Point mutations in a minibinder against TusD

The target was TusD, a sulfurtransferase complex subunit from Gammaproteobacteria: MPARTDTALKAAFHITAGPTERQALHSAWCFASALLQAGHSINRIFLQGDAVFLAAKPDPASPTRNENANQWEQLIAAWSLPATVCIGSAEQRALGDAHLRHGWSTGGLGDWVMACTEADRILQFTGER

The starting design was a 63-residue minibinder: QTVRFRREGKKWIITIPFSSKMQKNQKKIPKLVKNPEEIIESGLLSPDEDEVDLTEKDLESLN

Folding the sequences together gives this model.
Amino acid sequence: MPARTDTALKAAFHITAGPTERQALHSAWCFASALLQAGHSINRIFLQGDAVFLAAKPDPASPTRNENANQWEQLIAAWSLPATVCIGSAEQRALGDAHLRHGWSTGGLGDWVMACTEADRILQFTGER
Amino acid sequence: QTVRFRREGKKWIITIPFSSKMQKNQKKIPKLVKNPEEIIESGLLSPDEDEVDLTEKDLESLN
Repeated sequence: MPARTDTALKAAFHITAGPTERQALHSAWCFASALLQAGHSINRIFLQGDAVFLAAKPDPASPTRNENANQWEQLIAAWSLPATVCIGSAEQRALGDAHLRHGWSTGGLGDWVMACTEADRILQFTGER
Repeated sequence: QTVRFRREGKKWIITIPFSSKMQKNQKKIPKLVKNPEEIIESGLLSPDEDEVDLTEKDLESLN
């Protein structure tokens, strides 16, 4: 059992917690930041379900607090993270490409499957409903 | 509340529920994600099994 503790791990992040589950989204951010600072990599951040709203631009007609979304946008930019919004989930919620924050793009479950194939760790952050 | 660790070959899938933020920020989940073999070494997961749901009490029993 010699550890691969000195070897960089590759992690894939699956987030289904919605934007009102602010604690879950912040926890995922803290985990991602800690992994990156420790020298590991993230090969995909994949948003599915209500989590797709994490990637949404602020609605100027309905100003709300967007701290998690701002923090994730900054992290994605700082580390050039591959960040994907599930296209099916986005379509169901009328979230088009023009609504997405910088760094986010749409993709399918195939992108997620490929990330899982390549990852050493697959982290799923779920919410309570 | 449980954190699920499931292994598939050489990789580990970890499912972290909504309320685990305080546990993660101050507890063993990130360390365990880095070295999940501790779950087997501690006896919480048999080498013949692929999945375990760890309670807060289980996490406290680990180093």

All structures and binding effects described here were inferred by computation, and none was observed in an experiment.

The site combined the edge of a target β-strand with the face of a neighboring helix. The binder's second strand and the loop after it ran along that edge, where binder W12, I14, I16 and F18 formed a ladder of backbone hydrogen bonds with target D120, I122, Q124 and T126. The binder's first helix rested I29, P30 and V33 against F31 on the target helix. At the end of the binder helix, the backbones of V33 and K34 hydrogen-bonded to target R121. Each mutant was made from the incumbent, meaning the best design so far, and compared with it.

Mutant 1. Judged against the starting design, the mutant with I to T at position 16 had a far looser predicted hold on the target. Binder I16 had rested against target F31 and F125 while its backbone paired with target Q124 and T126. With threonine, the binder could not be placed reliably. A smaller side chain carrying a hydroxyl probably made a poor partner for those aromatic rings.

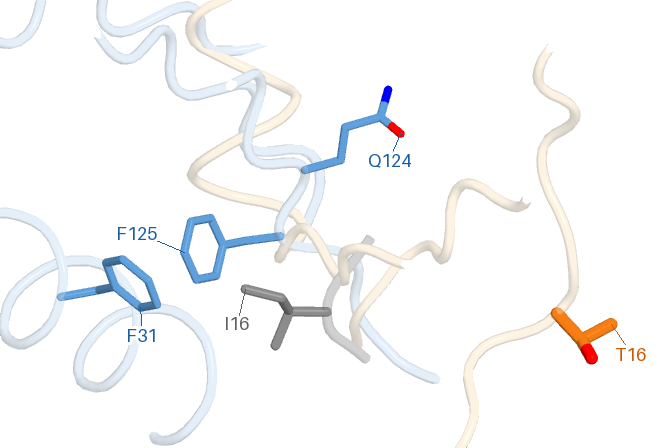
I to T at position 16, overlaid on the earlier pose near target F31, Q124 and F125, with the old side chain in gray, the new one in orange and target residues in blue. Throughout, dashed lines are the polar contacts of just the one model drawn; the text goes by what most predictions agree on, which may be fewer bonds.

Mutant 2. After I to Q at position 16, the modelled interface was far less stable, and no dependable binding arrangement emerged. Glutamine is longer than threonine, but it would bring a polar amide to where isoleucine had met target F31 and F125. Together, the two mutants suggested that this spot needed a nonpolar side chain.

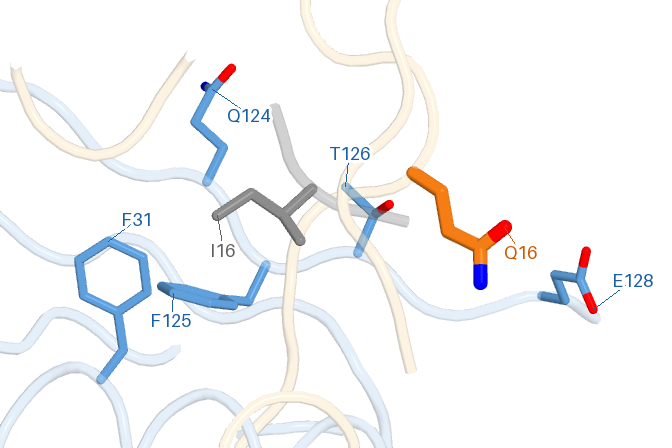
I to Q at position 16, overlaid on the earlier pose near target F31, Q124, F125, T126 and E128.

Mutant 3. Under F to V at position 18, predicted affinity held about steady, and the starting design remained the incumbent. In this binder loop, valine touched target E21, A24, G127 and E128 just as phenylalanine had, and it kept the backbone hydrogen bond with target T126. The aromatic ring appeared dispensable in this setting.

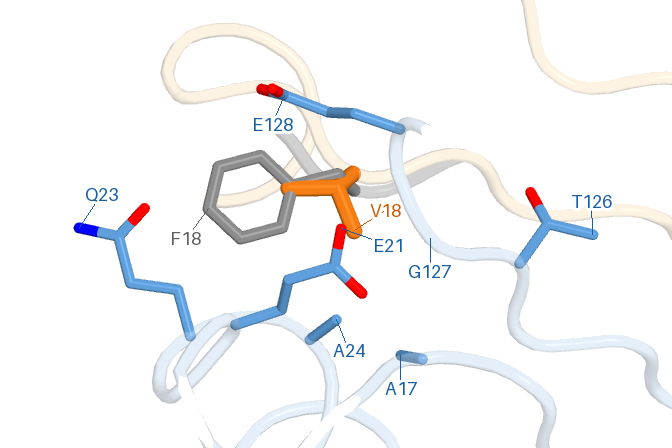
F to V at position 18, with target residues including E21, A24, T126, G127 and E128.

Mutant 4. If tested, Q to H at position 1 would be expected to come out about level with the incumbent. The binder's first residue had lacked a consistent partner, and histidine reached target E128, while binder F18 lost touch with target E21. The exchange may have cancelled out, or both peripheral contacts may have been worth little. The mutation was not kept.

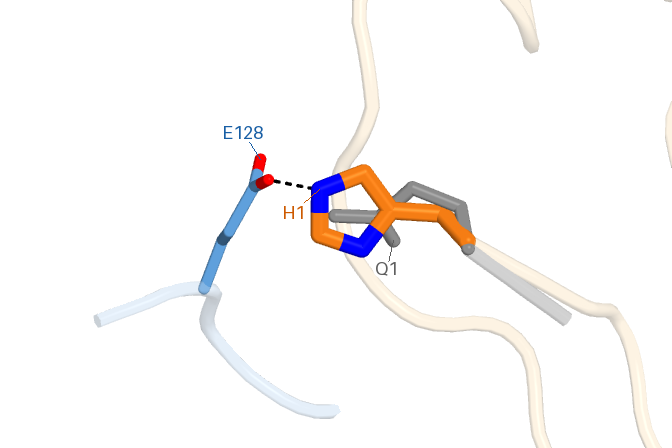
Q to H at position 1, beside target E128.

Mutant 5. The binder bearing K to F at position 21 was predicted to stick about as well as the incumbent, which stayed in place. Neither side chain engaged the target from this part of the first helix, so the added ring apparently had no target surface to cover. The backbone hydrogen bond between binder F18 and target T126 disappeared without evident cost.

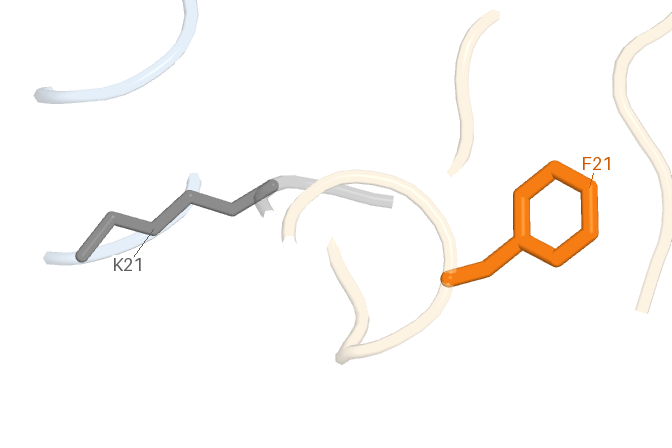
K to F at position 21, with the old binder overlaid on the new pose and no target residue near enough to draw.

Mutant 6. Where I to N was introduced at position 14, computed affinity fell steeply. Binder I14 had sat in the middle of the paired strand, bonded through its backbone to target I122 and Q124, with its side chain against target L123. The mutant had no trustworthy docked position. Asparagine favors strand geometry much less than isoleucine does, which may have unsettled the pairing.

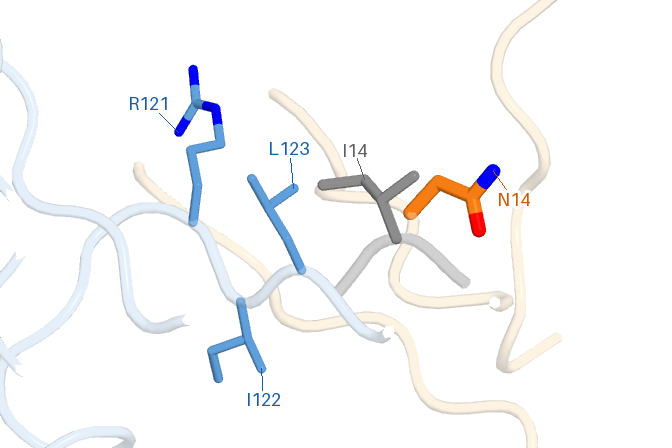
I to N at position 14, overlaid on the earlier pose near target R121, I122 and L123.

Mutant 7. Compared with the incumbent, the mutant with P to E at position 36 had a much looser modelled grip. Binder P36 had opened the second helix and leaned on target R121. Although glutamate could in principle pair with that arginine, no convincing complex formed. Proline's rigid ring may have been setting the turn between the binder's helices as well as supplying a contact surface.

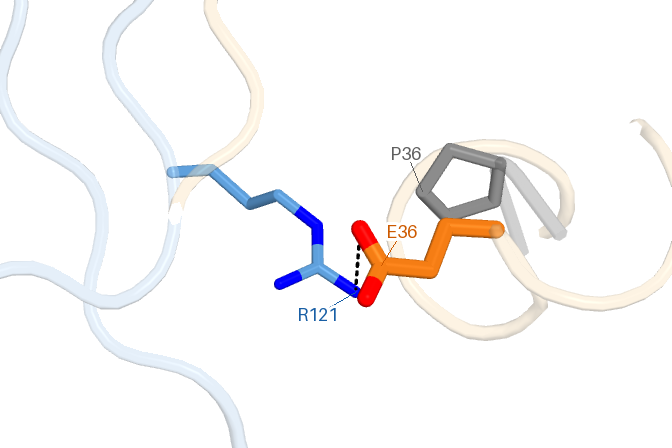
P to E at position 36, beside target R121.

Mutant 8. The modelled interface after I to T at position 14 was plausibly as stable as before, and the incumbent was unchanged. Threonine gave up the side-chain contact with target L123 but preserved the backbone bonds to target I122 and Q124. Like isoleucine, and unlike asparagine, it branches at the β-carbon and suits an extended strand. Shape therefore seemed to matter more here than hydrophobicity, in contrast to binder position 16.

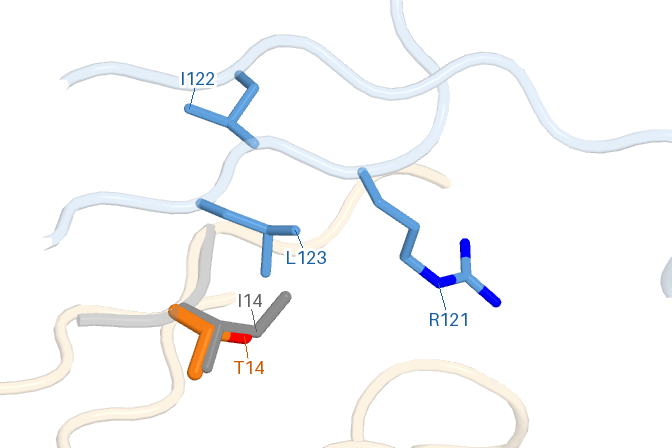
I to T at position 14, with target R121, I122 and L123.

Mutant 9. Under N to L at position 25, computed affinity stayed roughly where it was. This residue of the binder's first helix had no lasting contact with the target in either form, so leucine's nonpolar surface presumably went unused at the interface. Binder F18 again lost its contact with target E21 without a clear penalty. The mutation was set aside.

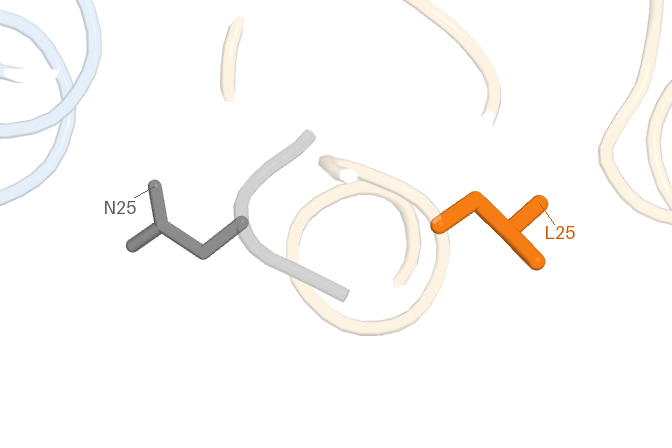
N to L at position 25, with the old binder overlaid on the new pose and no target residue within drawing range.

Mutant 10. In a test, E to S at position 37 would be expected to finish about even with the incumbent. Neither glutamate nor serine settled against the target from this position in the binder's second helix. The negative charge appeared to contribute little, and the starting design was retained.

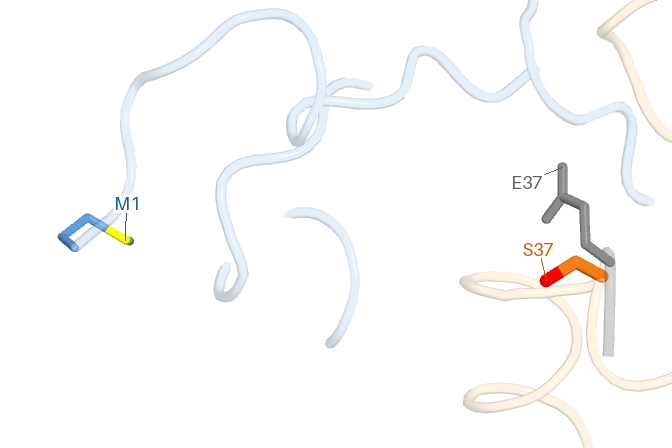
E to S at position 37, with target M1.

Mutant 11. The binder bearing Q to F at position 26 was predicted to stick better than the incumbent and replaced it. Glutamine had made no persistent contact, whereas phenylalanine reached from the first helix onto target S27 and F31. Covering more of the target's aromatic ring with nonpolar surface was a likely source of the gain. Other contacts shifted too. Binder F18 picked up target S27 while losing target E21, G127 and its backbone bond with T126. Binder S19 touched target E128, and binder Q1 hydrogen-bonded to the backbone of that same residue.

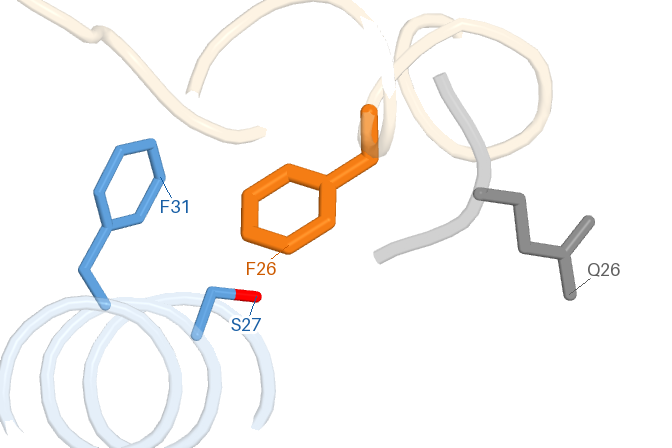
Q to F at position 26, with the old binder overlaid on the new pose beside target S27 and F31.

Mutant 12. Where I to L at position 13 was added to the new incumbent, predicted affinity slipped. Leucine touched target I122 and Q124 as isoleucine had, so the local contacts did not explain the decline. The hydrogen bond from binder Q1 to the backbone of target E128 was lost. Removing a β-branched residue from the paired strand may also have carried a cost, and the isoleucine was kept.

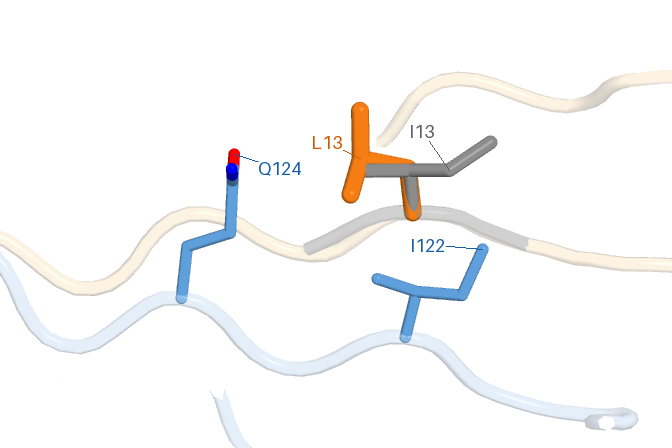
I to L at position 13, with target I122 and Q124.

Mutant 13. Judged against the incumbent, the mutant with I to Q at position 14 had a far looser computed hold. Isoleucine's backbone pairing and its contact with target L123 gave way to a complex too uncertain to interpret. Threonine had been tolerated here, so polarity alone was an unlikely cause. Glutamine and asparagine both carry an amide and lack a β-branch, which supported the idea that the position needed a strand-favoring shape.

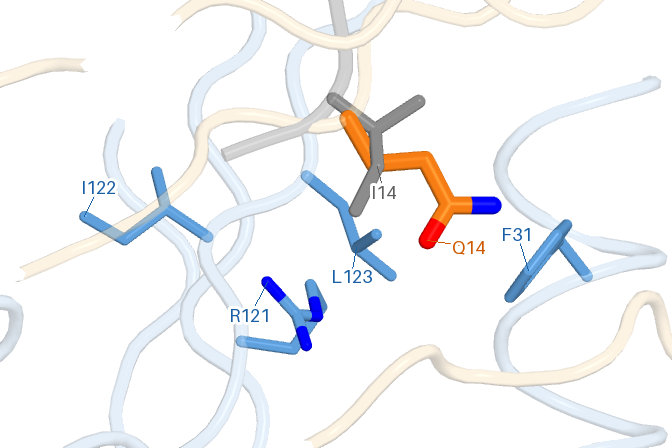
I to Q at position 14, with target F31, R121, I122 and L123.

Mutant 14. After K to V at position 34, the modelled interface was plausibly more stable, and the mutation was carried forward alongside binder F26. In the incumbent, lysine's only steady interaction had been its backbone hydrogen bond to target R121. Valine kept that bond and nestled against target L9 and H40, although binder Q1 lost its bond to target E128. A compact nonpolar group probably suited this patch better than a long, flexible, charged one.

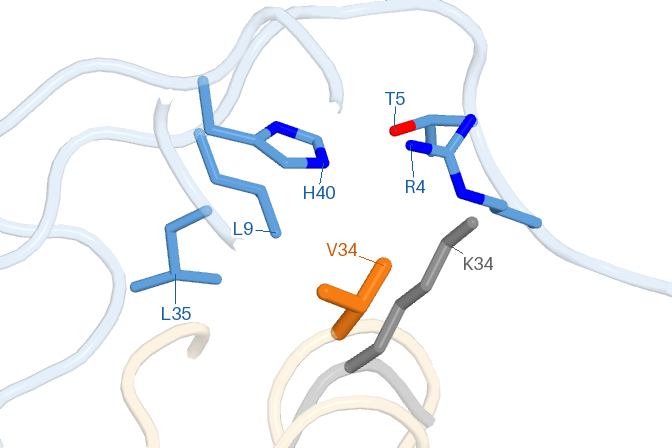
K to V at position 34, with target R4, T5, L9, L35 and H40.

Mutant 15. Under I to F at position 16, predicted affinity went down. Phenylalanine kept the backbone pairing and the contacts with target F31 and F125, and it also reached target L123. Elsewhere, binder I13 gained contact with target Q124, while binder F18 left target A24. The loss was milder than with the polar replacements, suggesting that the ring offered suitable chemistry but fitted the space less well than isoleucine.

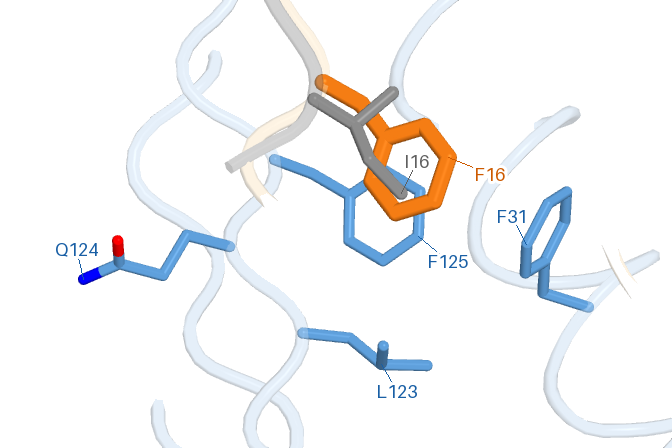
I to F at position 16, with target F31, L123, Q124 and F125.

Mutant 16. If tested, V to W at position 34 would be expected to come out behind the incumbent. Tryptophan retained the backbone bond to target R121 and the contact with target H40, but it traded target L9 for L35. The bulky indole may have been unable to settle where valine had, so valine stayed.

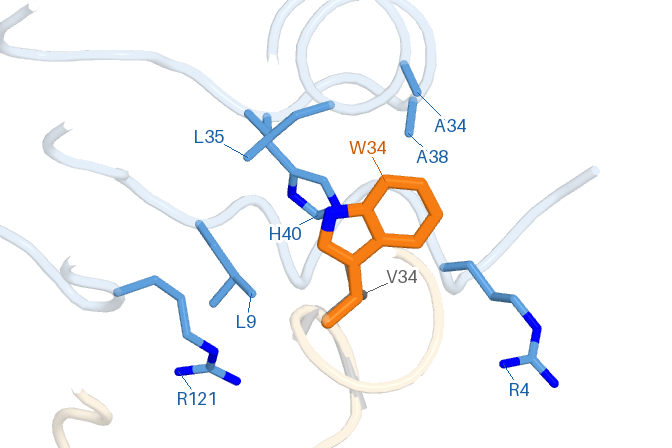
V to W at position 34, with target residues including L9, L35, H40 and R121.

Mutant 17. The binder bearing P to Y at position 30 was predicted to stick better and became the incumbent. Proline had touched only target F31. Tyrosine extended along the target helix over F31, A34 and L35 and hydrogen-bonded to the backbone of target A34. Its ring and hydroxyl seemed well matched to a nonpolar surface with an accessible backbone, and removing proline may also have relaxed the binder helix. Meanwhile, binder K11 exchanged a hydrogen bond to target A119 for contact with target D120, and binder I13 met target Q124. Binder F26 lost target S27, and binder V33 no longer leaned on target R121, though their hydrogen bond remained.

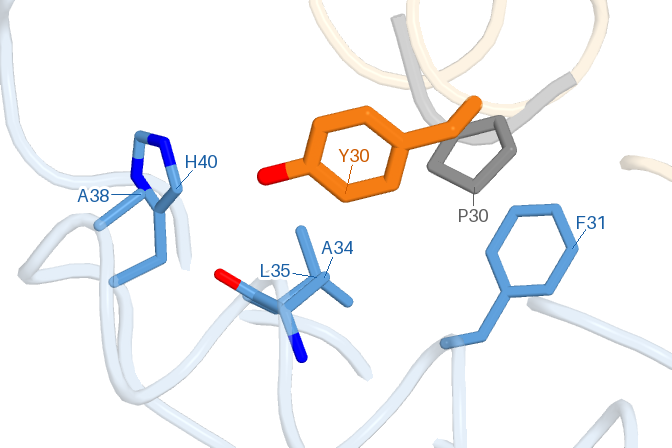
P to Y at position 30, with target F31, A34, L35, A38 and H40.

Mutant 18. Where V to E was introduced at position 33, computed affinity dropped sharply. Binder V33 had been tucked against target F31 and L123, bridging the helix and strand of the site, with its backbone bonded to target R121. The mutant yielded no credible bound structure. Burying a carboxylate between those nonpolar side chains was probably too costly, even with an arginine nearby.

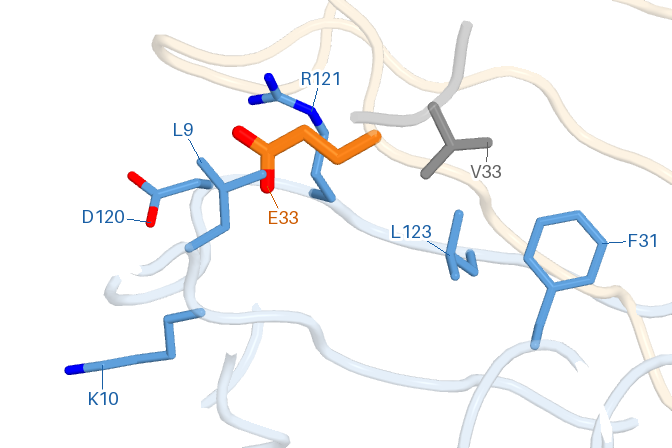
V to E at position 33, overlaid on the earlier pose near target residues including F31, R121 and L123.

Mutant 19. Set against the incumbent, the mutant with N to Y at position 35 had a much looser predicted hold. Binder N35, in the link between the helices, had only grazed target R4, yet with tyrosine the binder's placement became unreliable. So faint a contact did not account for the loss. Asparagine can adopt turn conformations that most residues resist, and tyrosine may have distorted the link or crowded the target.

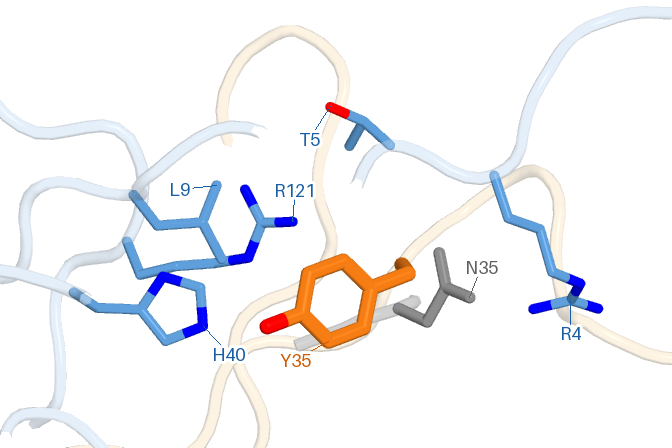
N to Y at position 35, overlaid on the earlier pose near target R4, T5, L9, H40 and R121.

The best design overall was mutant 17, which combined Q to F at position 26, K to V at position 34 and P to Y at position 30. It was predicted to bind far better than the starting design, and its interface was modelled with confidence.

Its sequence was: QTVRFRREGKKWIITIPFSSKMQKNFKKIYKLVVNPEEIIESGLLSPDEDEVDLTEKDLESLN

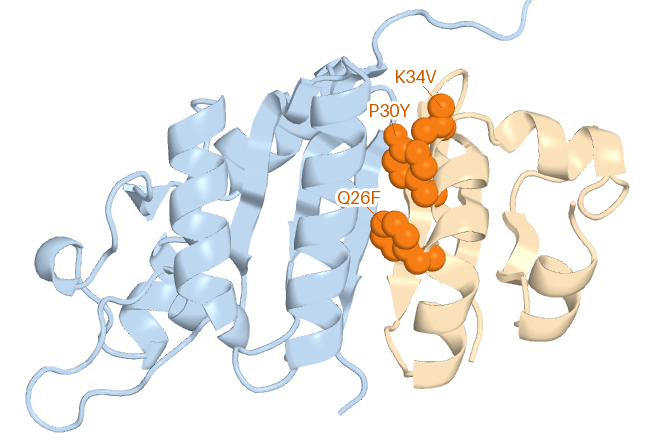
The whole final complex, with the target in pale blue, the binder in pale orange and the side chains that differ from the start as orange spheres.

Against TusD, the predictions favored a binder that paired a strand with the target edge from D120 to T126, using the backbones of binder positions 12, 14 and 16. β-branched side chains suited this strand. Isoleucine was preferred to leucine at position 13, and position 14 accepted isoleucine or threonine but neither asparagine nor glutamine. Position 16, facing target F31 and F125, appeared to need a medium-sized nonpolar residue, with isoleucine the best of those tried.

The predictions also favored surrounding target F31 with nonpolar side chains, supplied in the final design by binder I16, F18, F26, I29, Y30 and V33. Aromatic residues helped at binder positions 26 and 30, where they reached the target helix, whereas added hydrophobicity at positions 21 and 25 found no partner and brought no gain. At position 34, compact valine was preferred to lysine or tryptophan, although only its backbone bond to target R121 persisted in the final model. The changes to avoid were polar side chains at binder position 16, a negative charge at position 33, excess bulk at 16 or 34, and disturbance of the turn at binder N35 and P36.